Scientist: The target is ribonuclease VapC from Thermococcaceae: MKVYVDVNVLYYFLTANEEFGERARDLLERYSGNMITSALTVWQLYILFRRQKTKLNITDILLDLGIEVVPLTMEILRNAERCKKLDFDDALHYATMRAHGIRTILSNDKDFDKVDVERVF

The starting nanobody, numbered sequentially along its chain, is: QVQLQESGGGLVQAGGSLRLSCAVSGIPISFALMYWYRQAPGKQRELVAIIGFLGRTKYADSAKGRFTISRDNTKNTVYLQMDNLKPEDTAVYYCNAIHDLEEYWGQGTQVTVSS

This is the structural model for those sequences.
Amino acid sequence: MKVYVDVNVLYYFLTANEEFGERARDLLERYSGNMITSALTVWQLYILFRRQKTKLNITDILLDLGIEVVPLTMEILRNAERCKKLDFDDALHYATMRAHGIRTILSNDKDFDKVDVERVF
Amino acid sequence: QVQLQESGGGLVQAGGSLRLSCAVSGIPISFALMYWYRQAPGKQRELVAIIGFLGRTKYADSAKGRFTISRDNTKNTVYLQMDNLKPEDTAVYYCNAIHDLEEYWGQGTQVTVSS
């Protein structure tokens, strides 16, 4: 049972967010070993952490968390362009889920309620 | 103020055991990636053990089967249990933490294994 991990859950966990950090940790523990995310998510995390000027590789951190990172392909890009219910970043996450047969997303973003996925947070 | 304080080093005979402690203040280790490194005189610092964000452990080949990394979140402390020590384990041992993508180091504790 694989799940898709959205950037906000990872960000809440990695920053130990005061309100959502423990919730994010519990989700990552529950689905440990069964988690997928996109190369887009890696890019989004680098943007979110840009001011910290860290020497650390976010890809190594995701590997430690047991999260598989899958590529952003031309097919995924085109499918995202056809998704009118989501902004393009969310549409890319959704199209990636579809390409891998994943129906569950770990996310605090209610916009995913507009499409045919189960949002868990 | 994040601080990592190692303790438990010392002189021990070959075949003996030591338990190192790394007391952490300023960050919760339950949200941190924790490492033990060591550095022998004239050598590069090398990884010994990792305890990951979710508690998964990994060991260098030289440590497997003899060393055990663990943590106690209520005491905010990481441990390295070292058994069946050998003279080649002689080194300064360092605690290292990653939290919020920032890296922190302790000052190290000396372990000396005599033959």

Colleague: The structures and binding effects, however plausible, are computed rather than measured.

Scientist: The first variant combines S30I and F31H in CDR1 with E102K in CDR3. Binder S30 contacts target R25, F31 nestles among target F13, A16, G21, E22 and R25, and E102 grazes target Q52. Is binding diminished?

Colleague: Yes, predicted binding is greatly diminished, and no reliable pose emerges. Losing the phenyl ring may matter, but the three changes can't be separated.

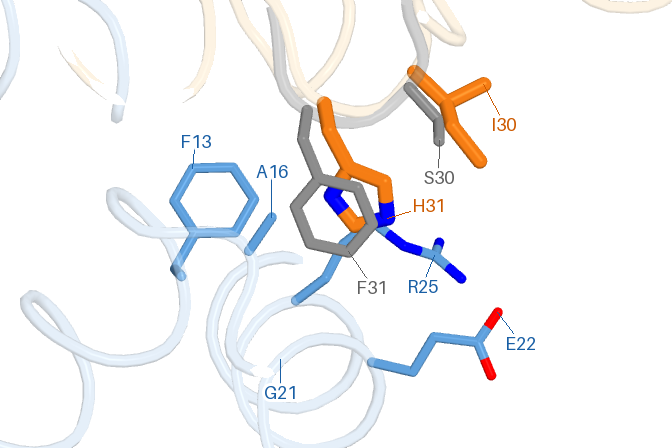
F31H and S30I near target F13, E22 and R25, with old side chains gray, new ones orange and target residues blue. Here and below, any dashes link polar atoms that lie close in one sampled model; the discussion ignores those that don't recur across predictions.

Scientist: In CDR3, D100 rests against target T15 and has a backbone hydrogen bond to target Q52, while E103 has no steady partner. How do D100L and E103D affect the bound state?

Colleague: It is predicted to be strongly destabilised, with no convincing pose. Position 100 may need a polar side chain, though E103D could contribute.

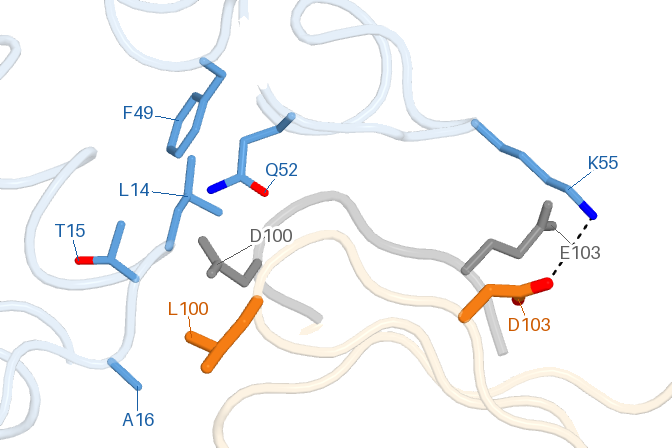
D100L and E103D near target T15, Q52 and K55.

Scientist: What's the verdict on F31R, R56K and D100N? Binder F31 and D100 have the contacts just described, and R56 in CDR2 skims target D64 and G66.

Colleague: Unfavorable: much weaker predicted binding, without a dependable pose. Arginine at 31 would put positive charge beside target R25, one possible cause.

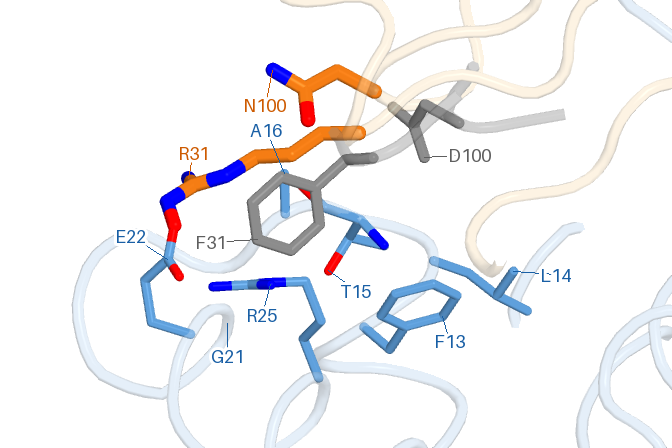
F31R and D100N near target F13, T15 and R25.

Scientist: Is E102V alone, replacing the glutamate that grazes target Q52, worth synthesizing for tighter binding?

Colleague: No, it is expected to bind worse. The valine only brushes target L56, and such faint contacts don't explain the loss.

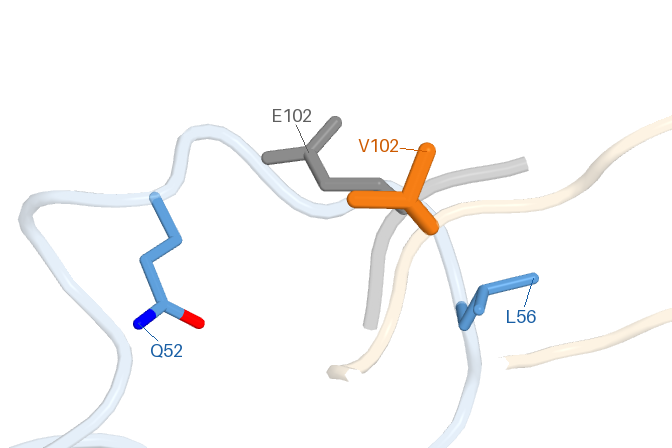
E102V near target Q52 and L56.

Scientist: L33 in CDR1 hardly reaches target D64. Claim: the L33R variant and the parent bind about equally. True or false?

Colleague: False; the variant is predicted to bind better and becomes the parent. R33 lies against target D64 and forms a salt bridge, probably giving that carboxylate the partner leucine cannot provide. Framework R71 also no longer sits close to the like-charged target R25.

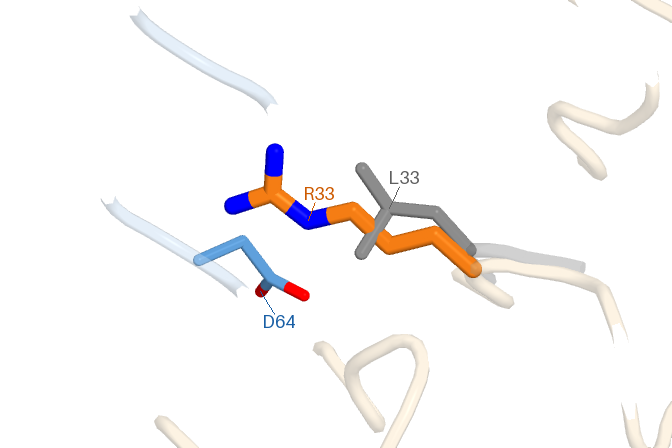
L33R beside target D64.

Scientist: Binder S30 hydrogen-bonds to target R25. F53 in CDR2 covers target F13, L14, I61, D64 and L65, and L101 in CDR3 meets target F49, I58 and I61. Is binding diminished with S30T, F53M and L101K?

Colleague: Yes, sharply in the prediction, which finds no credible pose. Removing a ring and introducing a charge probably both suit this largely hydrophobic surface poorly.

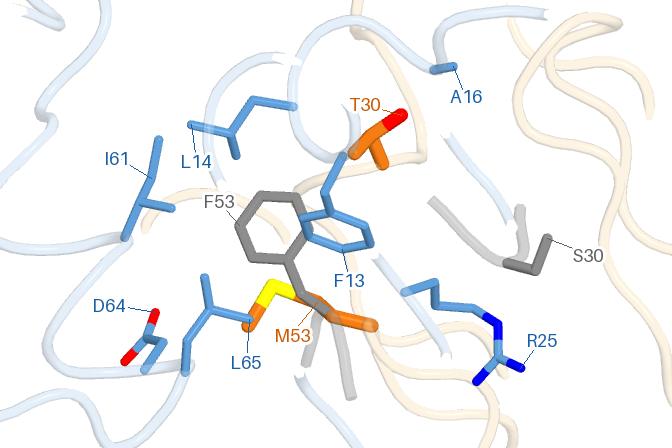
F53M and S30T near target F13, R25, I61 and L65.

Scientist: How would you characterise the impact of F31S and L54E? The first removes the ring beside target F13, the second a CDR2 leucine touching target L28 and L65.

Colleague: The modelled bound state is severely destabilised, and its pose is uncertain. Both changes trade hydrophobic packing for polar groups, so either could be responsible.

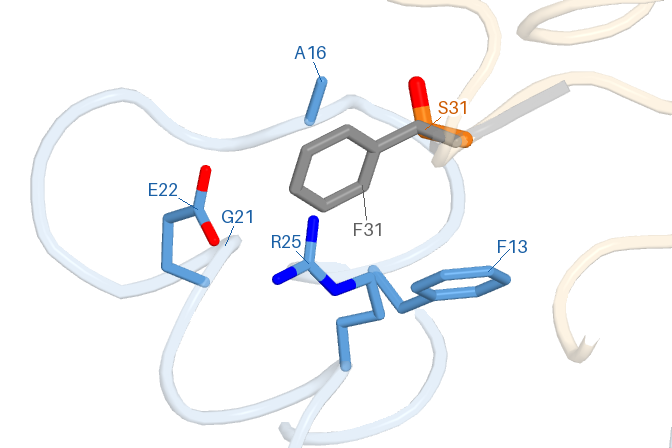
F31S laid onto the parent's pose, near target F13, A16 and R25.

Scientist: H99 in CDR3 only brushes target L14, T15 and A16. What's the binding verdict on H99T?

Colleague: Unfavorable: far weaker computed binding, with no trustworthy pose. Those light contacts don't account for it; perhaps a beta-branched threonine distorts the loop.

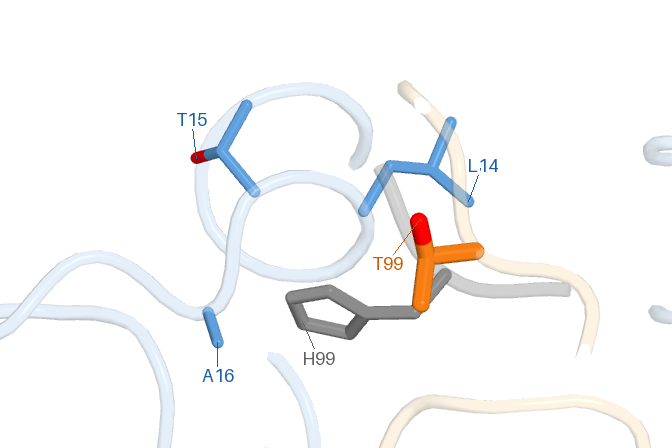
H99T laid onto the parent's pose, near target L14, T15 and A16.

Scientist: In this parent, binder D100 bonds backbone to backbone with target L14, touches target T15 and hydrogen-bonds to target Q52. Is D100E worth making?

Colleague: No, it is predicted to bind worse. The L14 and T15 contacts persist, but the bonds to Q52 go. Since the charge is unchanged, the longer side chain may simply fit less well.

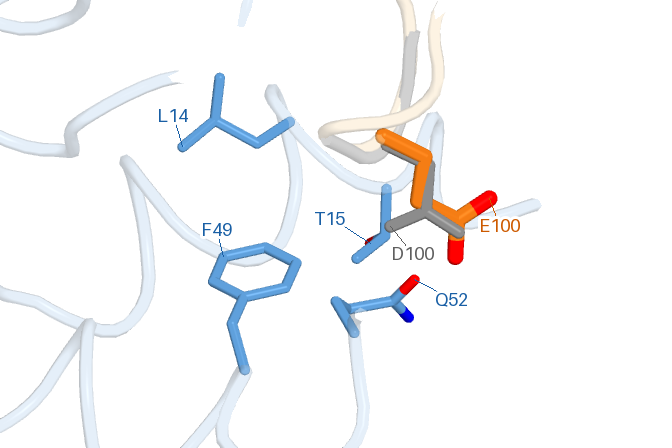
D100E near target L14, T15 and Q52.

Scientist: D100L replaces that same aspartate, and E102Y a glutamate skimming target Q52 and T54. Claim: this variant and the parent bind about equally. True or false?

Colleague: False; its modelled binding is far worse. Y102 gains contact with target K53, but L100 keeps only target T15, and binder F53 loses target L14. The lost hydrogen bonds plausibly outweigh the new packing.

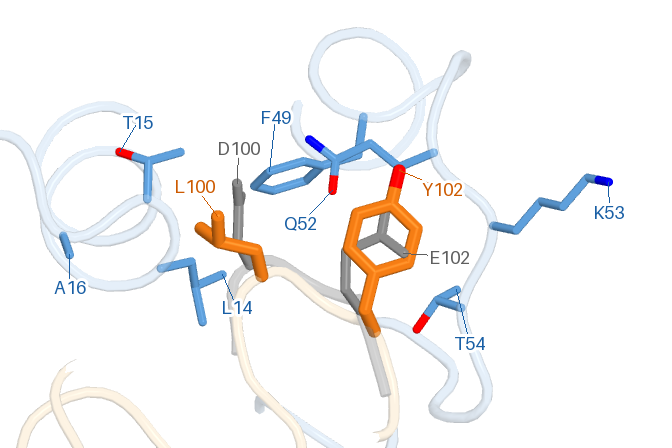
D100L and E102Y near target L14, T15, Q52 and K53.

Scientist: F31K alone replaces the ring lying among target F13, A16, G21, E22 and R25. Is binding diminished?

Colleague: Yes, predicted binding falls steeply, and no pose is reliable. This isolates position 31, where the target apparently wants a broad nonpolar face more than a charge partner for its E22.

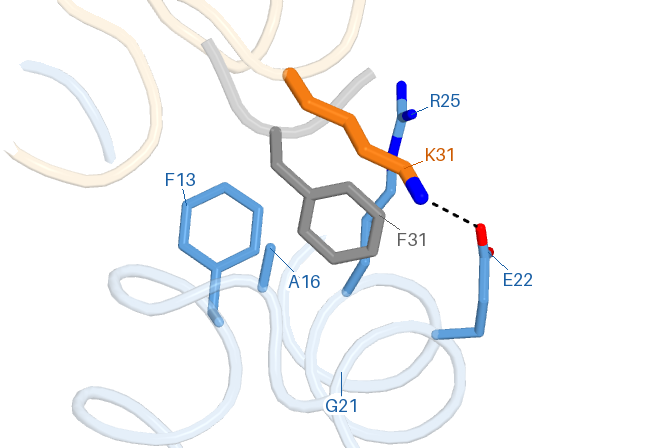
F31K near target F13, A16, G21, E22 and R25.

Scientist: Binder S30 hydrogen-bonds to target R25, and binder D100 to target L14 and Q52. What do S30D and D100N do to the bound state?

Colleague: It is stabilised in the prediction, and both changes carry forward. D30 forms a salt bridge with target R25, while N100 keeps target L14 and T15 but loses the Q52 bonds, so those seem dispensable. Binder F53, L101 and E103 gain packing with target L56, Q52 and K55, respectively. The charge pair may help, but neither change is isolated.

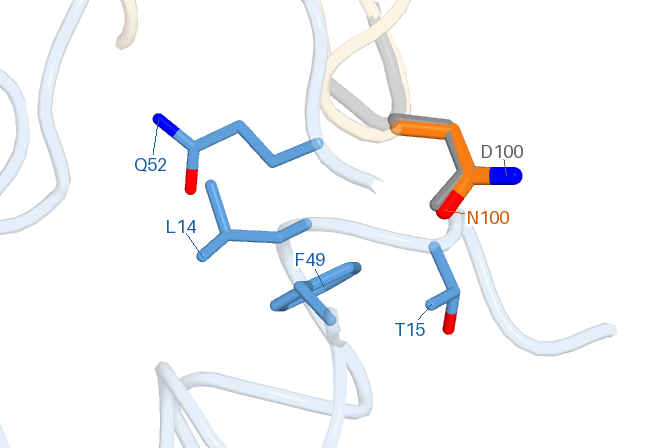
D100N near target L14, T15 and Q52.

Scientist: What's the verdict on R33L, N100L and E102V? Binder R33 contacts target L56 and D64, N100 holds target L14 and T15, and E102 grazes target T54.

Colleague: Unfavorable: much weaker predicted binding and no settled pose. Giving up the D64 salt bridge probably hurts, and E102V is already unfavorable alone, so the share of N100L is unclear.

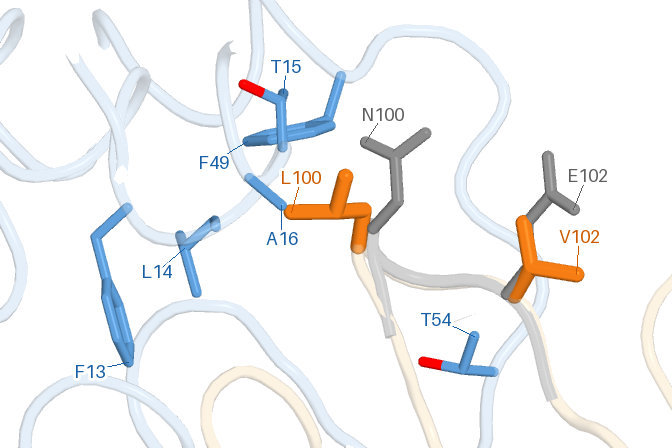
N100L and E102V laid onto the parent's pose, near target L14, T15 and T54.

Scientist: Binder D30 pairs with target R25, and F53 spans target F13, L14, L56, I61, D64 and L65. Is a variant with D30I and F53L worth synthesizing?

Colleague: No, it is expected to bind far worse. I30 touches target R25 without a salt bridge, and L53 loses target L14, L56 and I61. Leucine, although hydrophobic, may be too small for this patch.

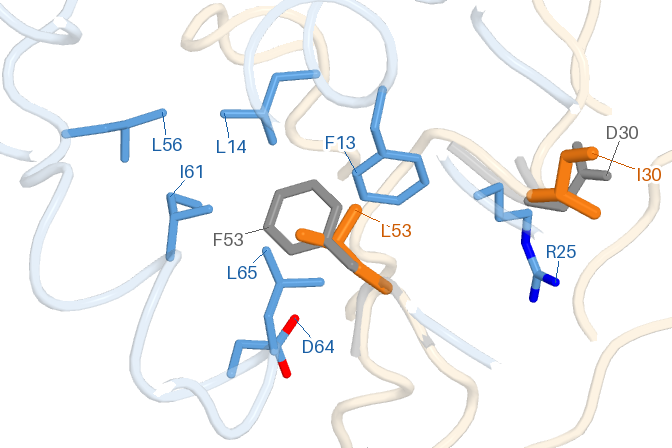
F53L and D30I near target L14, R25, L56 and I61.

Scientist: Claim: since binder E102 scarcely meets target T54, the E102P variant binds about as well as the parent. True or false?

Colleague: False; computed binding is far worse, with no convincing pose. Contacts don't explain this, but proline restricts the backbone and could reshape CDR3.

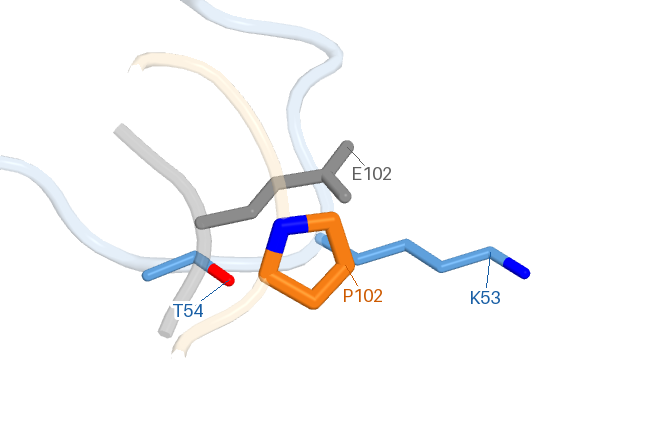
E102P near target K53 and T54.

Scientist: Binder L101 sits against target F49, Q52, I58 and I61. Is binding diminished in the L101G variant?

Colleague: Yes, greatly, according to the prediction. Glycine makes a backbone hydrogen bond with target T54 but loses all that packing, and binder R33 loses target L56 and D64. The leucine seems to anchor more than its own loop.

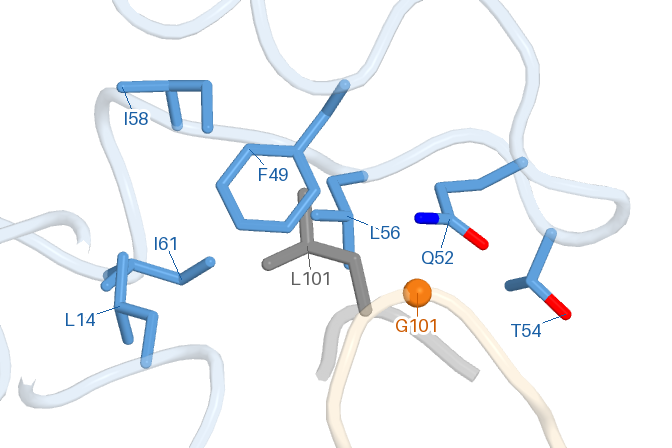
L101G near target F49, T54, I58 and I61.

Scientist: G52 in CDR2 lies just within reach of target D64. How would you characterise the impact of G52H?

Colleague: The modelled bound state is heavily destabilised, leaving no dependable pose. There may be no room for a bulky side chain next to binder F53.

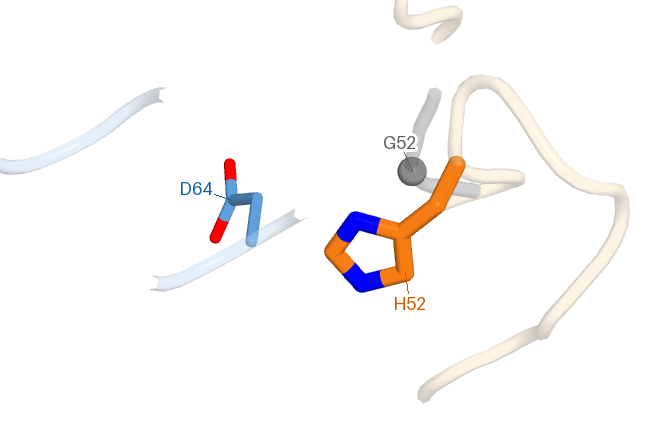
G52H beside target D64.

Scientist: P28 in CDR1 rests on target A16, D30 pairs with target R25, and H99 brushes target L14, T15 and A16. What's the verdict on P28R, D30S and H99F?

Colleague: Favorable: stronger predicted binding, making this the parent. R28 forms a salt bridge with target E22 and hydrogen-bonds to the backbone of target A16, against which F99 now packs. S30 hydrogen-bonds to target R25, and binder L101 gains target L14 while losing I58. Together, the new contacts probably more than offset the lost R25 salt bridge.

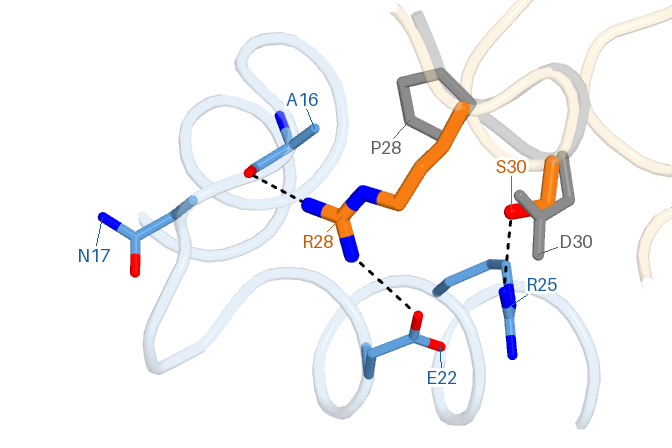
D30S and P28R near target A16, E22 and R25.

Scientist: Is a variant with S30A and F53N worth making? It replaces the serine bonded to target R25 and the ring covering the patch around target L14 and I61.

Colleague: No, predicted binding is far worse. A30 still contacts target R25, but N53 keeps only target F13, and binder Y35, Y37 and N96 all lose target K55. A small polar amide is probably a poor substitute for the ring.

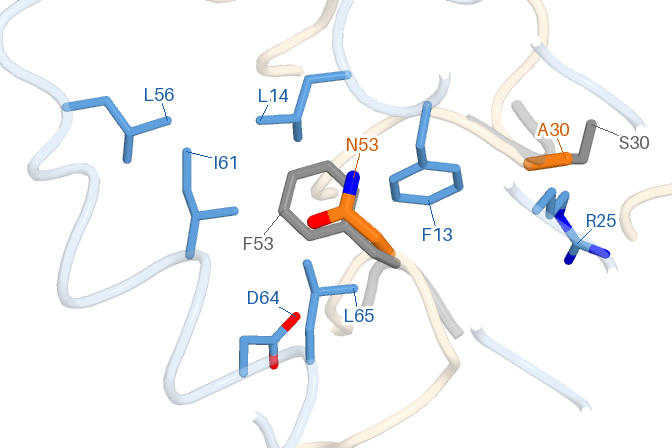
F53N and S30A near target F13, L14, R25 and I61.

Scientist: Which design is best overall?

Colleague: The one carrying P28R, L33R, H99F and D100N, predicted to bind far better than the start: QVQLQESGGGLVQAGGSLRLSCAVSGIRISFARMYWYRQAPGKQRELVAIIGFLGRTKYADSAKGRFTISRDNTKNTVYLQMDNLKPEDTAVYYCNAIFNLEEYWGQGTQVTVSS

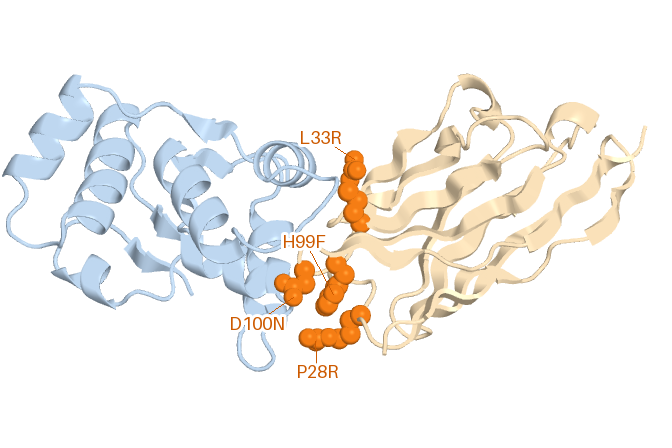
The final complex, with the target pale blue, the binder pale orange and side chains differing from the start as orange spheres.

Scientist: What does this target want from a binder?

Colleague: The predictions favor large hydrophobic anchors: binder F31 by target F13 and A16, F53 across the patch around target L14, I61 and L65, and L101 against target F49 and I61. Binder L54 and F99 extend that packing.

Around them, they favor complementary polar groups: binder R33 for target D64, R28 for target E22, and serine or aspartate at 30 for target R25. Binder Y37, N96 and E103 engage target K55, and position 100 suits a short polar residue. Of the gains, only L33R stands on its own.

They disfavor shrinking or charging the anchors, and glutamate or leucine at 100. They also warn against treating lightly contacting positions as free to vary, since G52H, H99T and E102P each carry a large predicted cost.